Target, the YjdM C-terminal domain-containing protein from Pseudomonadota: MSNQDDDYVYDQATGEWRPASEMAATDASALEVRDASGTLLADGDAVVLIKDLKVKGAGQTLKQGTVIKTIRLTDNPEEIDCRHDAIKGLVLRTEFVRKR

Starting binder, a nanobody (VHH) of 124 residues: QVQLVESGGGLVQAGGSLRLSCAASGRTDSINEMGWFRQAPGKEREFVAAIKWRSGSTYYADSVKGRFTISRDNAKNTVYLQMNSLKPEDTAVYYCAARTLDRDEDAMLRTTYWGQGTQVTVSS

Backbone model:
């Protein structure tokens, strides 16, 4: 038996899967994460796709120019967790985005 | 797909120790992190411990810090939870979880896989 997944298991913004009461700041603050142009990214930034990207697991294509309103840094400086209304668990490579 | 199998649960007296194991199989090359959650009867599932696969960083719920230690064996795709100084409130079904990401794709999806759980019972 479990509570609702979006309240309990996964913080899509940080890429961590812990209950909300256990969401401390991640140790990712030691990493510099930069977009395709070298601009520094931070948790909560908005980014824009610079090319069309197919999302095979979701059966969708994200078009160039799509805005991801909220990102979260991960422990991999080349990858960001992305909040998207239709696609749970979306991760993009930083080389395919630009800070808005 | 990833399959997770927990083992090592059982009955133990308060103050005792148990070591849980979780073996991952399938597409284990995609695992980014693994961890443990637990659920006692009539309560919500709660986070216990996690380990990030790339960095080795570990995270613990406050209720288990200093008593539980998560560790991993990447060659066996196995994570362990050493539980010391056990208390009756640690009684729960313990679930292994793995977060995966297939980096062969330009836009990727994180997927969480869960084991079936292993019962830990701590008697007073």
């Amino acid at each position: 038996m479990s509570n609702q997944d979006d309240d309990y298991v996964y913080d899509q913004a940080t890429g961590e899967w812990r209950p909300a009461s256990e969401m401390a700041a991640t140790d990712a603050s030691a990493l510099e994460v930069r977009d395709a142009s070298g601009t520094l990214l931070a948790d909560g930034d908005a980014v824009v796709l610079i090319k069309d990207l197919k999302v095979k697991g979701a059966g969708q294509t994200l078009k160039q120019g799509t805005v991801i309103k909220t990102i979260r840094l991960t422990d991999n400086p080349e990858e960001i967790d992305c909040r998207h209304d239709a696609i749970k668990g979306l991760v993009l490579r930083t080389e395919f985005v630009r800070k808005r | 797909q990833v399959q997770l199998v927990e083992s090592g649960g059982g009955l133990v007296q308060a103050g005792g120790s148990l070591r849980l194991s979780c073996a991952a199989s399938g597409r284990t090359d995609s695992i980014n992190e693994m961890g443990w959650f637990r659920q006692a009867p009539g309560k919500e599932r709660e986070f216990v411990a996690a380990i990030k696969w790339r960095s080795g960083s570990t995270y613990y719920a406050d209720s288990v810090k200093g008593r539980f230690t998560i560790s991993r064996d990447n060659a066996k795709n196995t994570v362990y939870l050493q539980m010391n100084s056990l208390k009756p409130e640690d009684t729960a079904v313990y679930y292994c979880a793995a977060r995966t990401l297939d980096r062969d794709e330009d836009a990727m999806l994180r997927t969480t896989y869960w084991g079936q759980g292993t019962q830990v019972t701590v008697s007073s």

Residues were numbered sequentially along each chain as shown, not by an antibody scheme. Structures and binding effects alike were computed, the effects by scoring interfaces that a model had generated; nothing was measured.

In the starting model, the binder's long CDR3 lay along target strand residues V55, E79, D81 and V91 and reached helix residues K56, G57 and F96. The backbones of M108 and R110 hydrogen-bonded with those of target V91 and G89, and the side chains of R103 and R110 formed salt bridges with target E79 and D81. A second patch centered on target W17, against which binder residues E33, F37, A97 and R99 packed. Binder E33 also sat near target E16, a pairing of like charges. Each trial below was made on the best design so far and compared with it.

### Trial 1: M108P and L109V

Both changes fell in CDR3. M108 packed on target E79, V91 and R93 and paired backbone to backbone with V91; L109 packed on V55, G57 and A58. With both replaced, predicted binding was far weaker, and the starting design was kept. The model gave no reliable placement for either new residue, so no new contacts can be described. Proline is poorly suited to backbone pairing, which may have contributed, but the two changes were not separated.

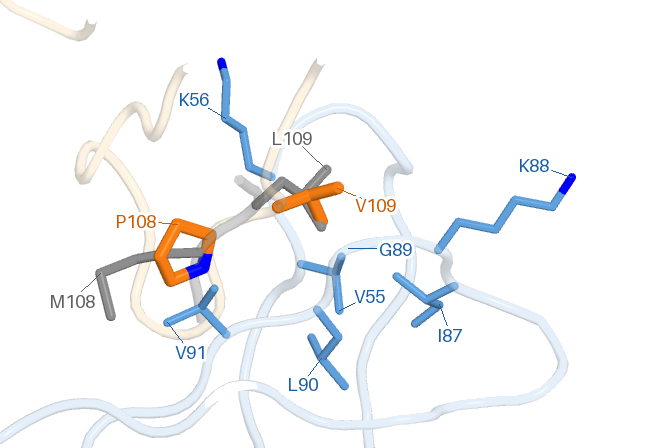
Close-up of M108P and L109V (old side chains gray, new ones orange, target residues blue), with target V55, K56, I87, K88, G89, L90 and V91 drawn. Dashes in these pictures mark polar contacts in a single prediction; a bond that most other predictions lack is treated as absent in the text.

### Trial 2: D106Y and L109I

D106, in CDR3, formed a salt bridge with target K51 and packed on F96. L109 packed on V55, G57 and A58. The pair was predicted to impair binding, and the best design so far stayed in place. Y106 packed on target L53 and F96, while I109 moved to L90. The binder shifted: D104 gained contacts with V55 and K56, but E105 lost its packing on K56. Tyrosine kept a nonpolar contact yet could not replace the acid's charge pairing with lysine, a plausible part of the loss.

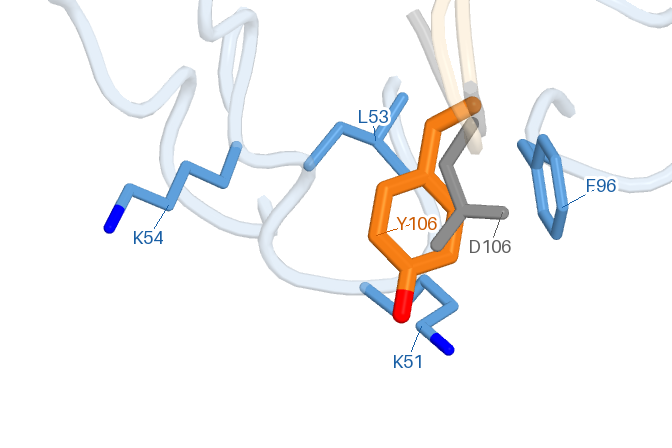
Close-up of D106Y, with target K51, L53, K54 and F96 drawn.

### Trial 3: M34F and R99F

M34, in CDR1, made only slight contact with target W17. R99, in CDR3, packed on W17, and its side chain hydrogen-bonded to the backbone of G15. With phenylalanine at both positions, the modelled interaction got weaker, and the change was not carried forward. Neither new ring held a steady contact with the target. The pose shifted, F37 picked up target Y8, and A97 lost W17. Phenylalanine cannot make the hydrogen bond that R99 had made, which may explain some of the loss.

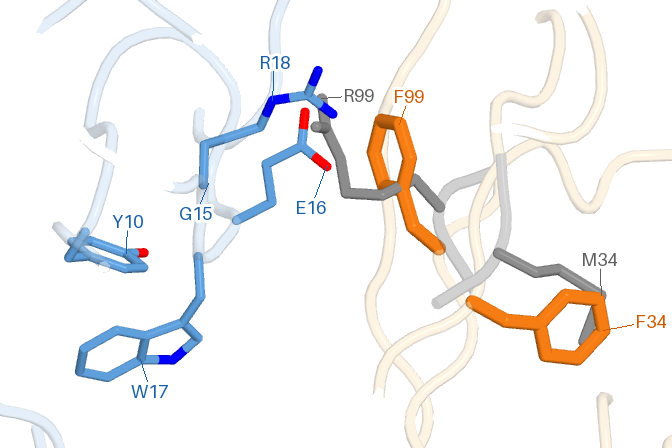
Close-up of M34F and R99F, with target Y10, G15, E16, W17 and R18 drawn.

### Trial 4: R99P and M108Q

This trial altered both patches at once. R99 packed on target W17 and hydrogen-bonded to the backbone of G15; M108 packed on E79, V91 and R93 and paired with the V91 backbone. The double variant was much less likely to bind, by the model, and the starting design remained the best so far. Neither new residue was placed with confidence. Proline cannot supply arginine's long, charged side chain, but the share owed to each change is unknown.

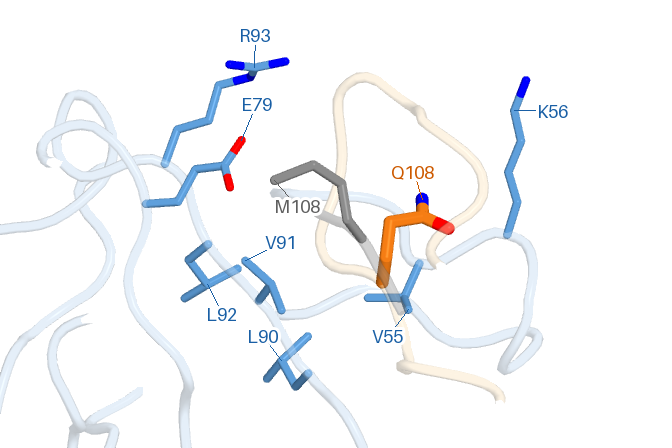
Close-up of M108Q, the variant laid onto the earlier design's pose, with target V55, K56, E79, L90, V91, L92 and R93 drawn.

### Trial 5: E105M and L109Y

E105 packed on target K56, and its neighbor L109 packed on V55, G57 and A58. Replacing both left predicted binding about the same, so the best design so far did not change. M105 packed on target K54 and K56, and Y109 on V55 and I87. As the pose shifted, binder K52 gained a salt bridge with target D75, while R103 lost its own with E79. One charge pairing gained and one lost may have roughly offset each other.

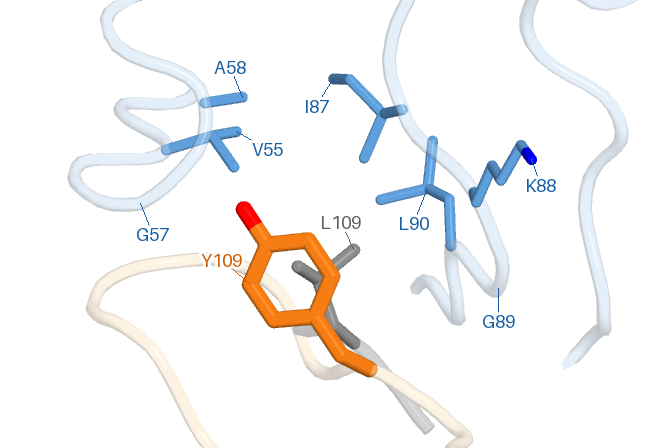
Close-up of L109Y, with target V55, G57, A58, I87, K88, G89 and L90 drawn.

### Trial 6: A107Q

A107, in the middle of CDR3, packed its small side chain on target V55. Glutamine there was predicted to impair binding severely, and the change was dropped. The model found no dependable placement for Q107. The surroundings, including target L53, V55, L90 and L92, are largely nonpolar, so a longer, polar side chain was probably unwelcome.

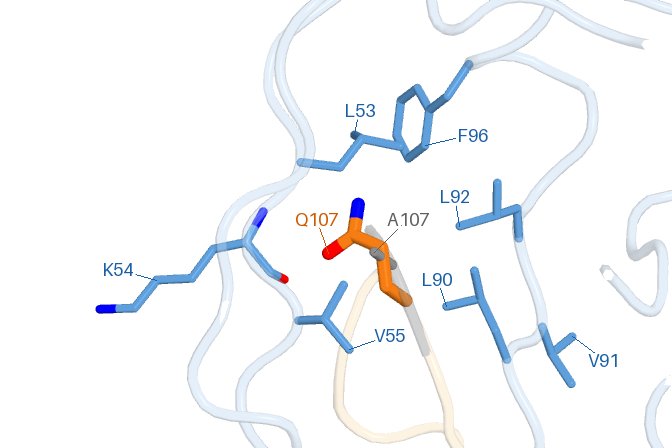
Close-up of A107Q, with target L53, K54, V55, L90, V91, L92 and F96 drawn.

### Trial 7: Y59F

Y59, in CDR2, had no steady contact with the target. The change removed only its hydroxyl group. Predicted binding was essentially unchanged, and the starting design was kept. F59 made no steady contact either, which fits a position that took little part in the interface.

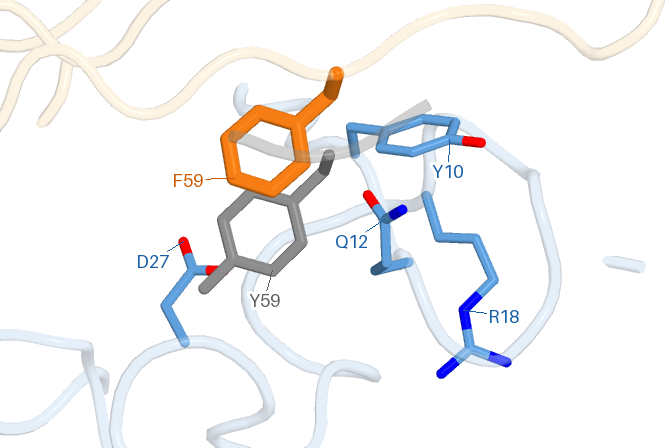
Close-up of Y59F, with target Y10, Q12, R18 and D27 drawn.

### Trial 8: A107V

This change returned to A107, which packed on target V55. With valine, the modelled interaction got stronger, and A107V was carried forward as the new best design so far. V107 packed on target L53, V55, L90 and L92. The pose shifted too: the D104 side chain now hydrogen-bonded to the backbones of K56 and G57, while R103 lost its salt bridge with E79 and L109 its packing on V55. A modestly larger, nonpolar side chain likely suited this greasy patch.

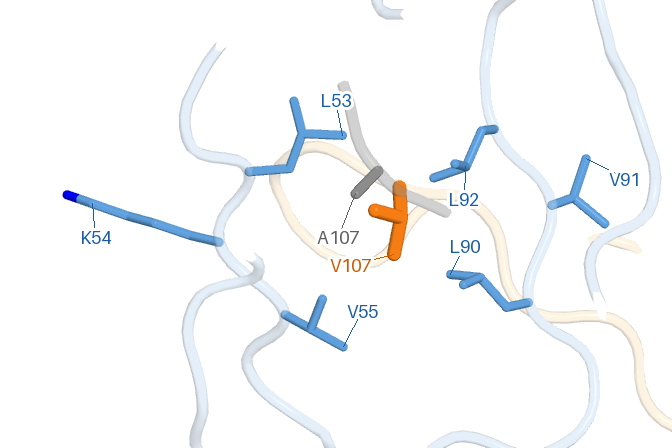
Close-up of A107V, with target L53, K54, V55, L90, V91 and L92 drawn.

### Trial 9: M108L

In the new best design, M108 packed on target V91 and kept its backbone pairing with that residue. Leucine made no real difference to predicted binding, and M108 was retained. L108 preserved the pairing and packed on both E79 and V91. One nonpolar side chain had replaced another of similar size, which may be why little changed.

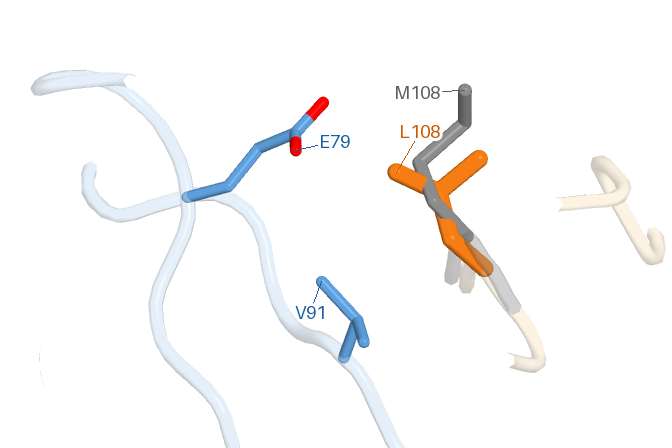
Close-up of M108L, with target E79 and V91 drawn.

### Trial 10: D104Q

The D104 side chain, in CDR3, hydrogen-bonded to the backbones of target K56 and G57 and packed on K56. Glutamine was predicted to bind about as well, so the change was not adopted. The Q104 side chain still hydrogen-bonded to the backbone of G57, and its own backbone paired with that of K56. Being polar, glutamine could still hydrogen-bond here without the negative charge.

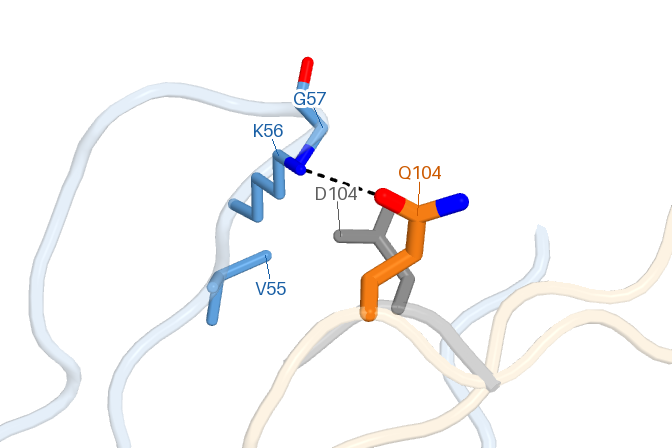
Close-up of D104Q, with target V55, K56 and G57 drawn.

### Trial 11: R99Q

By this stage R99 packed on target W17 but no longer hydrogen-bonded to G15. Changing it to glutamine left the modelled interaction at about the same strength, and R99 stayed. The pose shifted, and Q99 only grazed W17. The arginine's packing may therefore have contributed little here.

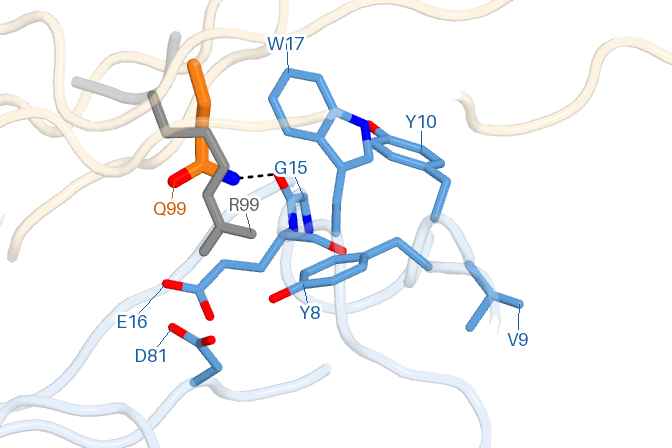
Close-up of R99Q, with target Y8, V9, Y10, G15, E16, W17 and D81 drawn.

### Trial 12: A50L and M108H

A50, in CDR2, made slight contact with target W17; M108 packed on V91 and paired with its backbone. Together the changes had almost no predicted effect, and neither was kept. L50 packed more fully on W17, as its larger nonpolar side chain would allow. H108 retained both the packing and the backbone pairing at V91, though R110 lost its packing on G89.

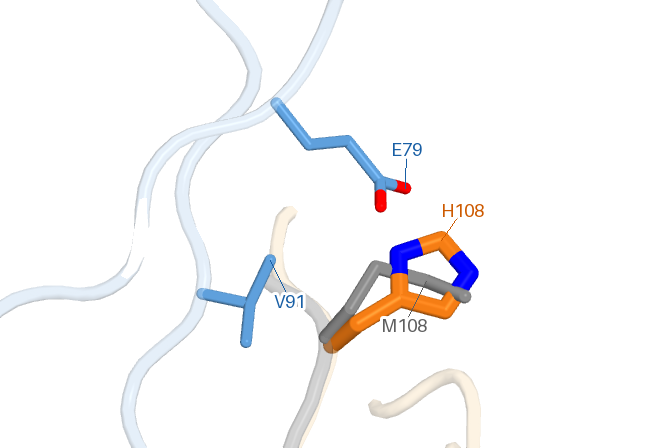
Close-up of M108H, with target E79 and V91 drawn.

### Trial 13: D104S

D104 was still hydrogen-bonded through its side chain to the backbones of target K56 and G57, and packed on K56. Serine gave about the same predicted binding, and D104 was kept. The S104 side chain held both hydrogen bonds but lost the packing on K56. A short polar group seemed sufficient.

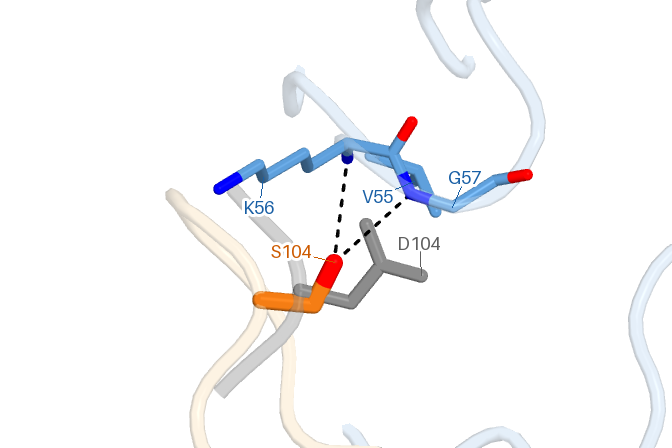
Close-up of D104S, with target V55, K56 and G57 drawn.

### Trial 14: S55G

S55, in CDR2, had no steady contact with the target. Glycine, which removed its side chain, neither helped nor hurt by the model, and the best design so far stood. G55 was equally without contact, consistent with a minor role.

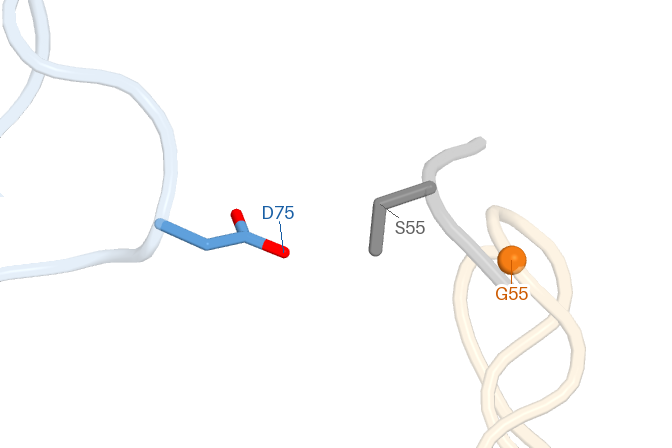
Close-up of S55G, with target D75 drawn.

### Trial 15: S30I and L109I

S30, in CDR1, had no steady contact with the target, and L109 only brushed I87, K88, G89 and L90. The pair was predicted to improve binding, and both changes were carried forward. Yet I30 still had no steady contact, I109 touched the same four residues just as lightly, and R110 lost its packing on G89. The contacts do not explain the gain, nor do they show which change produced it.

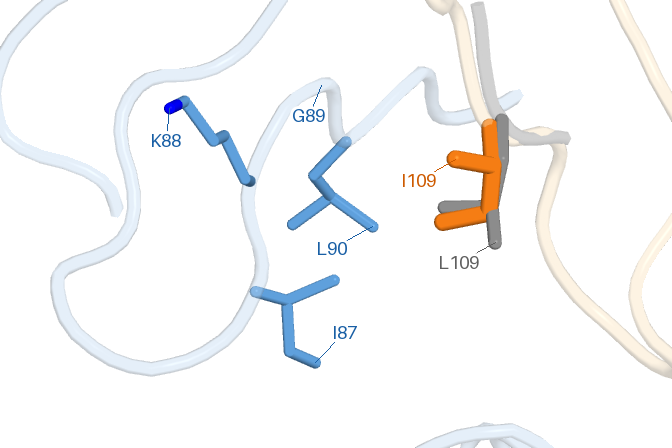
Close-up of L109I, with target I87, K88, G89 and L90 drawn.

### Trial 16: S55G

The change from trial 14 was made on the new background, where S55 still had no steady contact with the target. Predicted binding again held level, and S55 was kept. G55 made no steady contact, so the side chain appeared dispensable on this background as well.

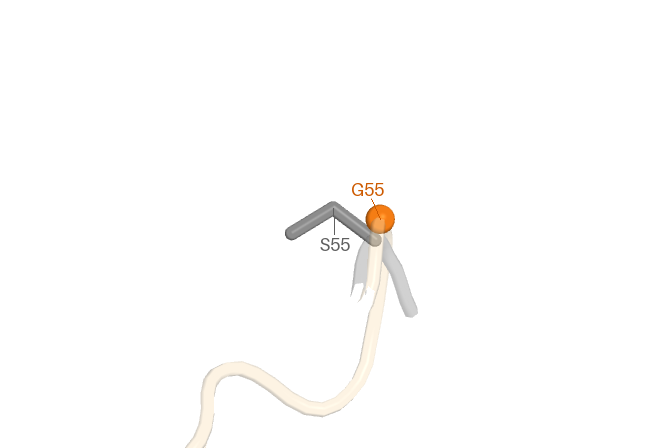
Close-up of S55G, the old binder laid onto the new pose, with no target residue close enough to be drawn.

### Trial 17: R99Y and L101M

R99 packed on target W17, and L101, also in CDR3, packed on V91. With both changed, predicted binding was much weaker, and neither change was adopted. Y99 packed on target Y10 and W17 and hydrogen-bonded to Q12, but M101 held no steady contact, and K52 lost a salt bridge with D75 as the pose shifted. Losing that charge pairing and the V91 packing may have outweighed the tyrosine's contacts.

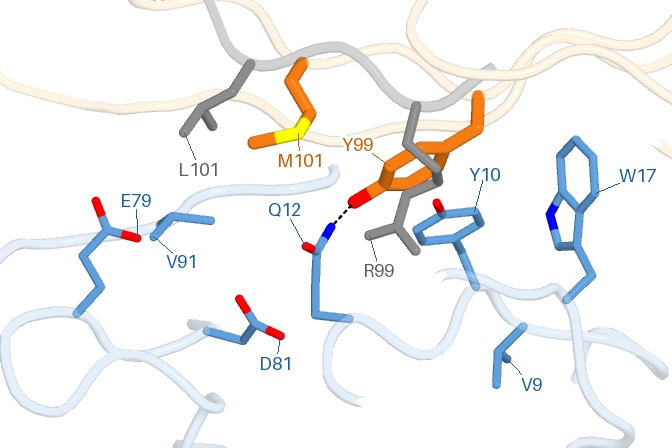
Close-up of R99Y and L101M, with target V9, Y10, Q12, W17, E79, D81 and V91 drawn.

### The best design and what this target wants

The best design overall was the one reached in trial 15, carrying S30I, A107V and L109I. Its predicted binding was far stronger than the starting design's, with a confidently modelled interface.

Final binder: QVQLVESGGGLVQAGGSLRLSCAASGRTDIINEMGWFRQAPGKEREFVAAIKWRSGSTYYADSVKGRFTISRDNAKNTVYLQMNSLKPEDTAVYYCAARTLDRDEDVMIRTTYWGQGTQVTVSS

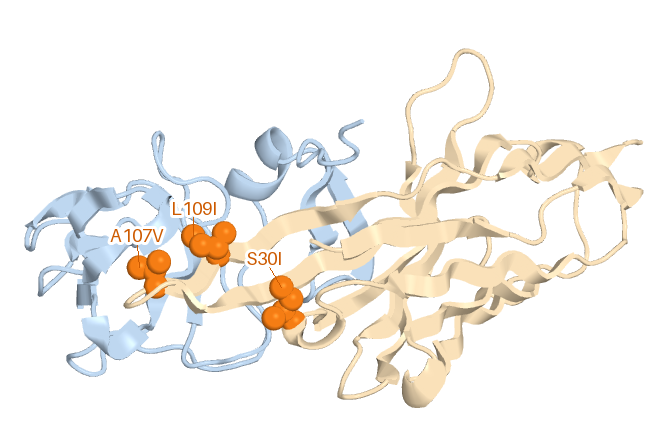
The whole final complex, target pale blue and binder pale orange, with the side chains that differ from the start shown as orange spheres.

The predictions favor a CDR3 that lies along the target's strands with a compact nonpolar side chain at 107, facing L53, V55, L90 and L92. Valine was favored over alanine there, and glutamine was strongly disfavored. At 108, methionine, leucine and, alongside A50L, histidine scored alike, all keeping the backbone pairing with V91. Proline and glutamine appeared there only in pairs that did much worse, so avoiding them is a cautious choice.

Position 104 favors a polar side chain able to reach the backbones of K56 and G57; aspartate, glutamine and serine all served. An acid at 106 looks sensible near K51 and K54, though its only replacement, tyrosine, was tested together with L109I. Isoleucine at 109 was part of one better pair and one worse, so its own value is unsettled.

Near W17, arginine at 99 could become glutamine at no predicted cost, while phenylalanine, proline and tyrosine each appeared in weaker pairs. Leucine at 101 is worth keeping for its packing on V91, on the evidence of one pair. The salt bridges from K52 to D75 and R110 to D81 merit preserving, though neither binder residue was itself changed. Positions 55 and 59 seem free to vary, at least as tested.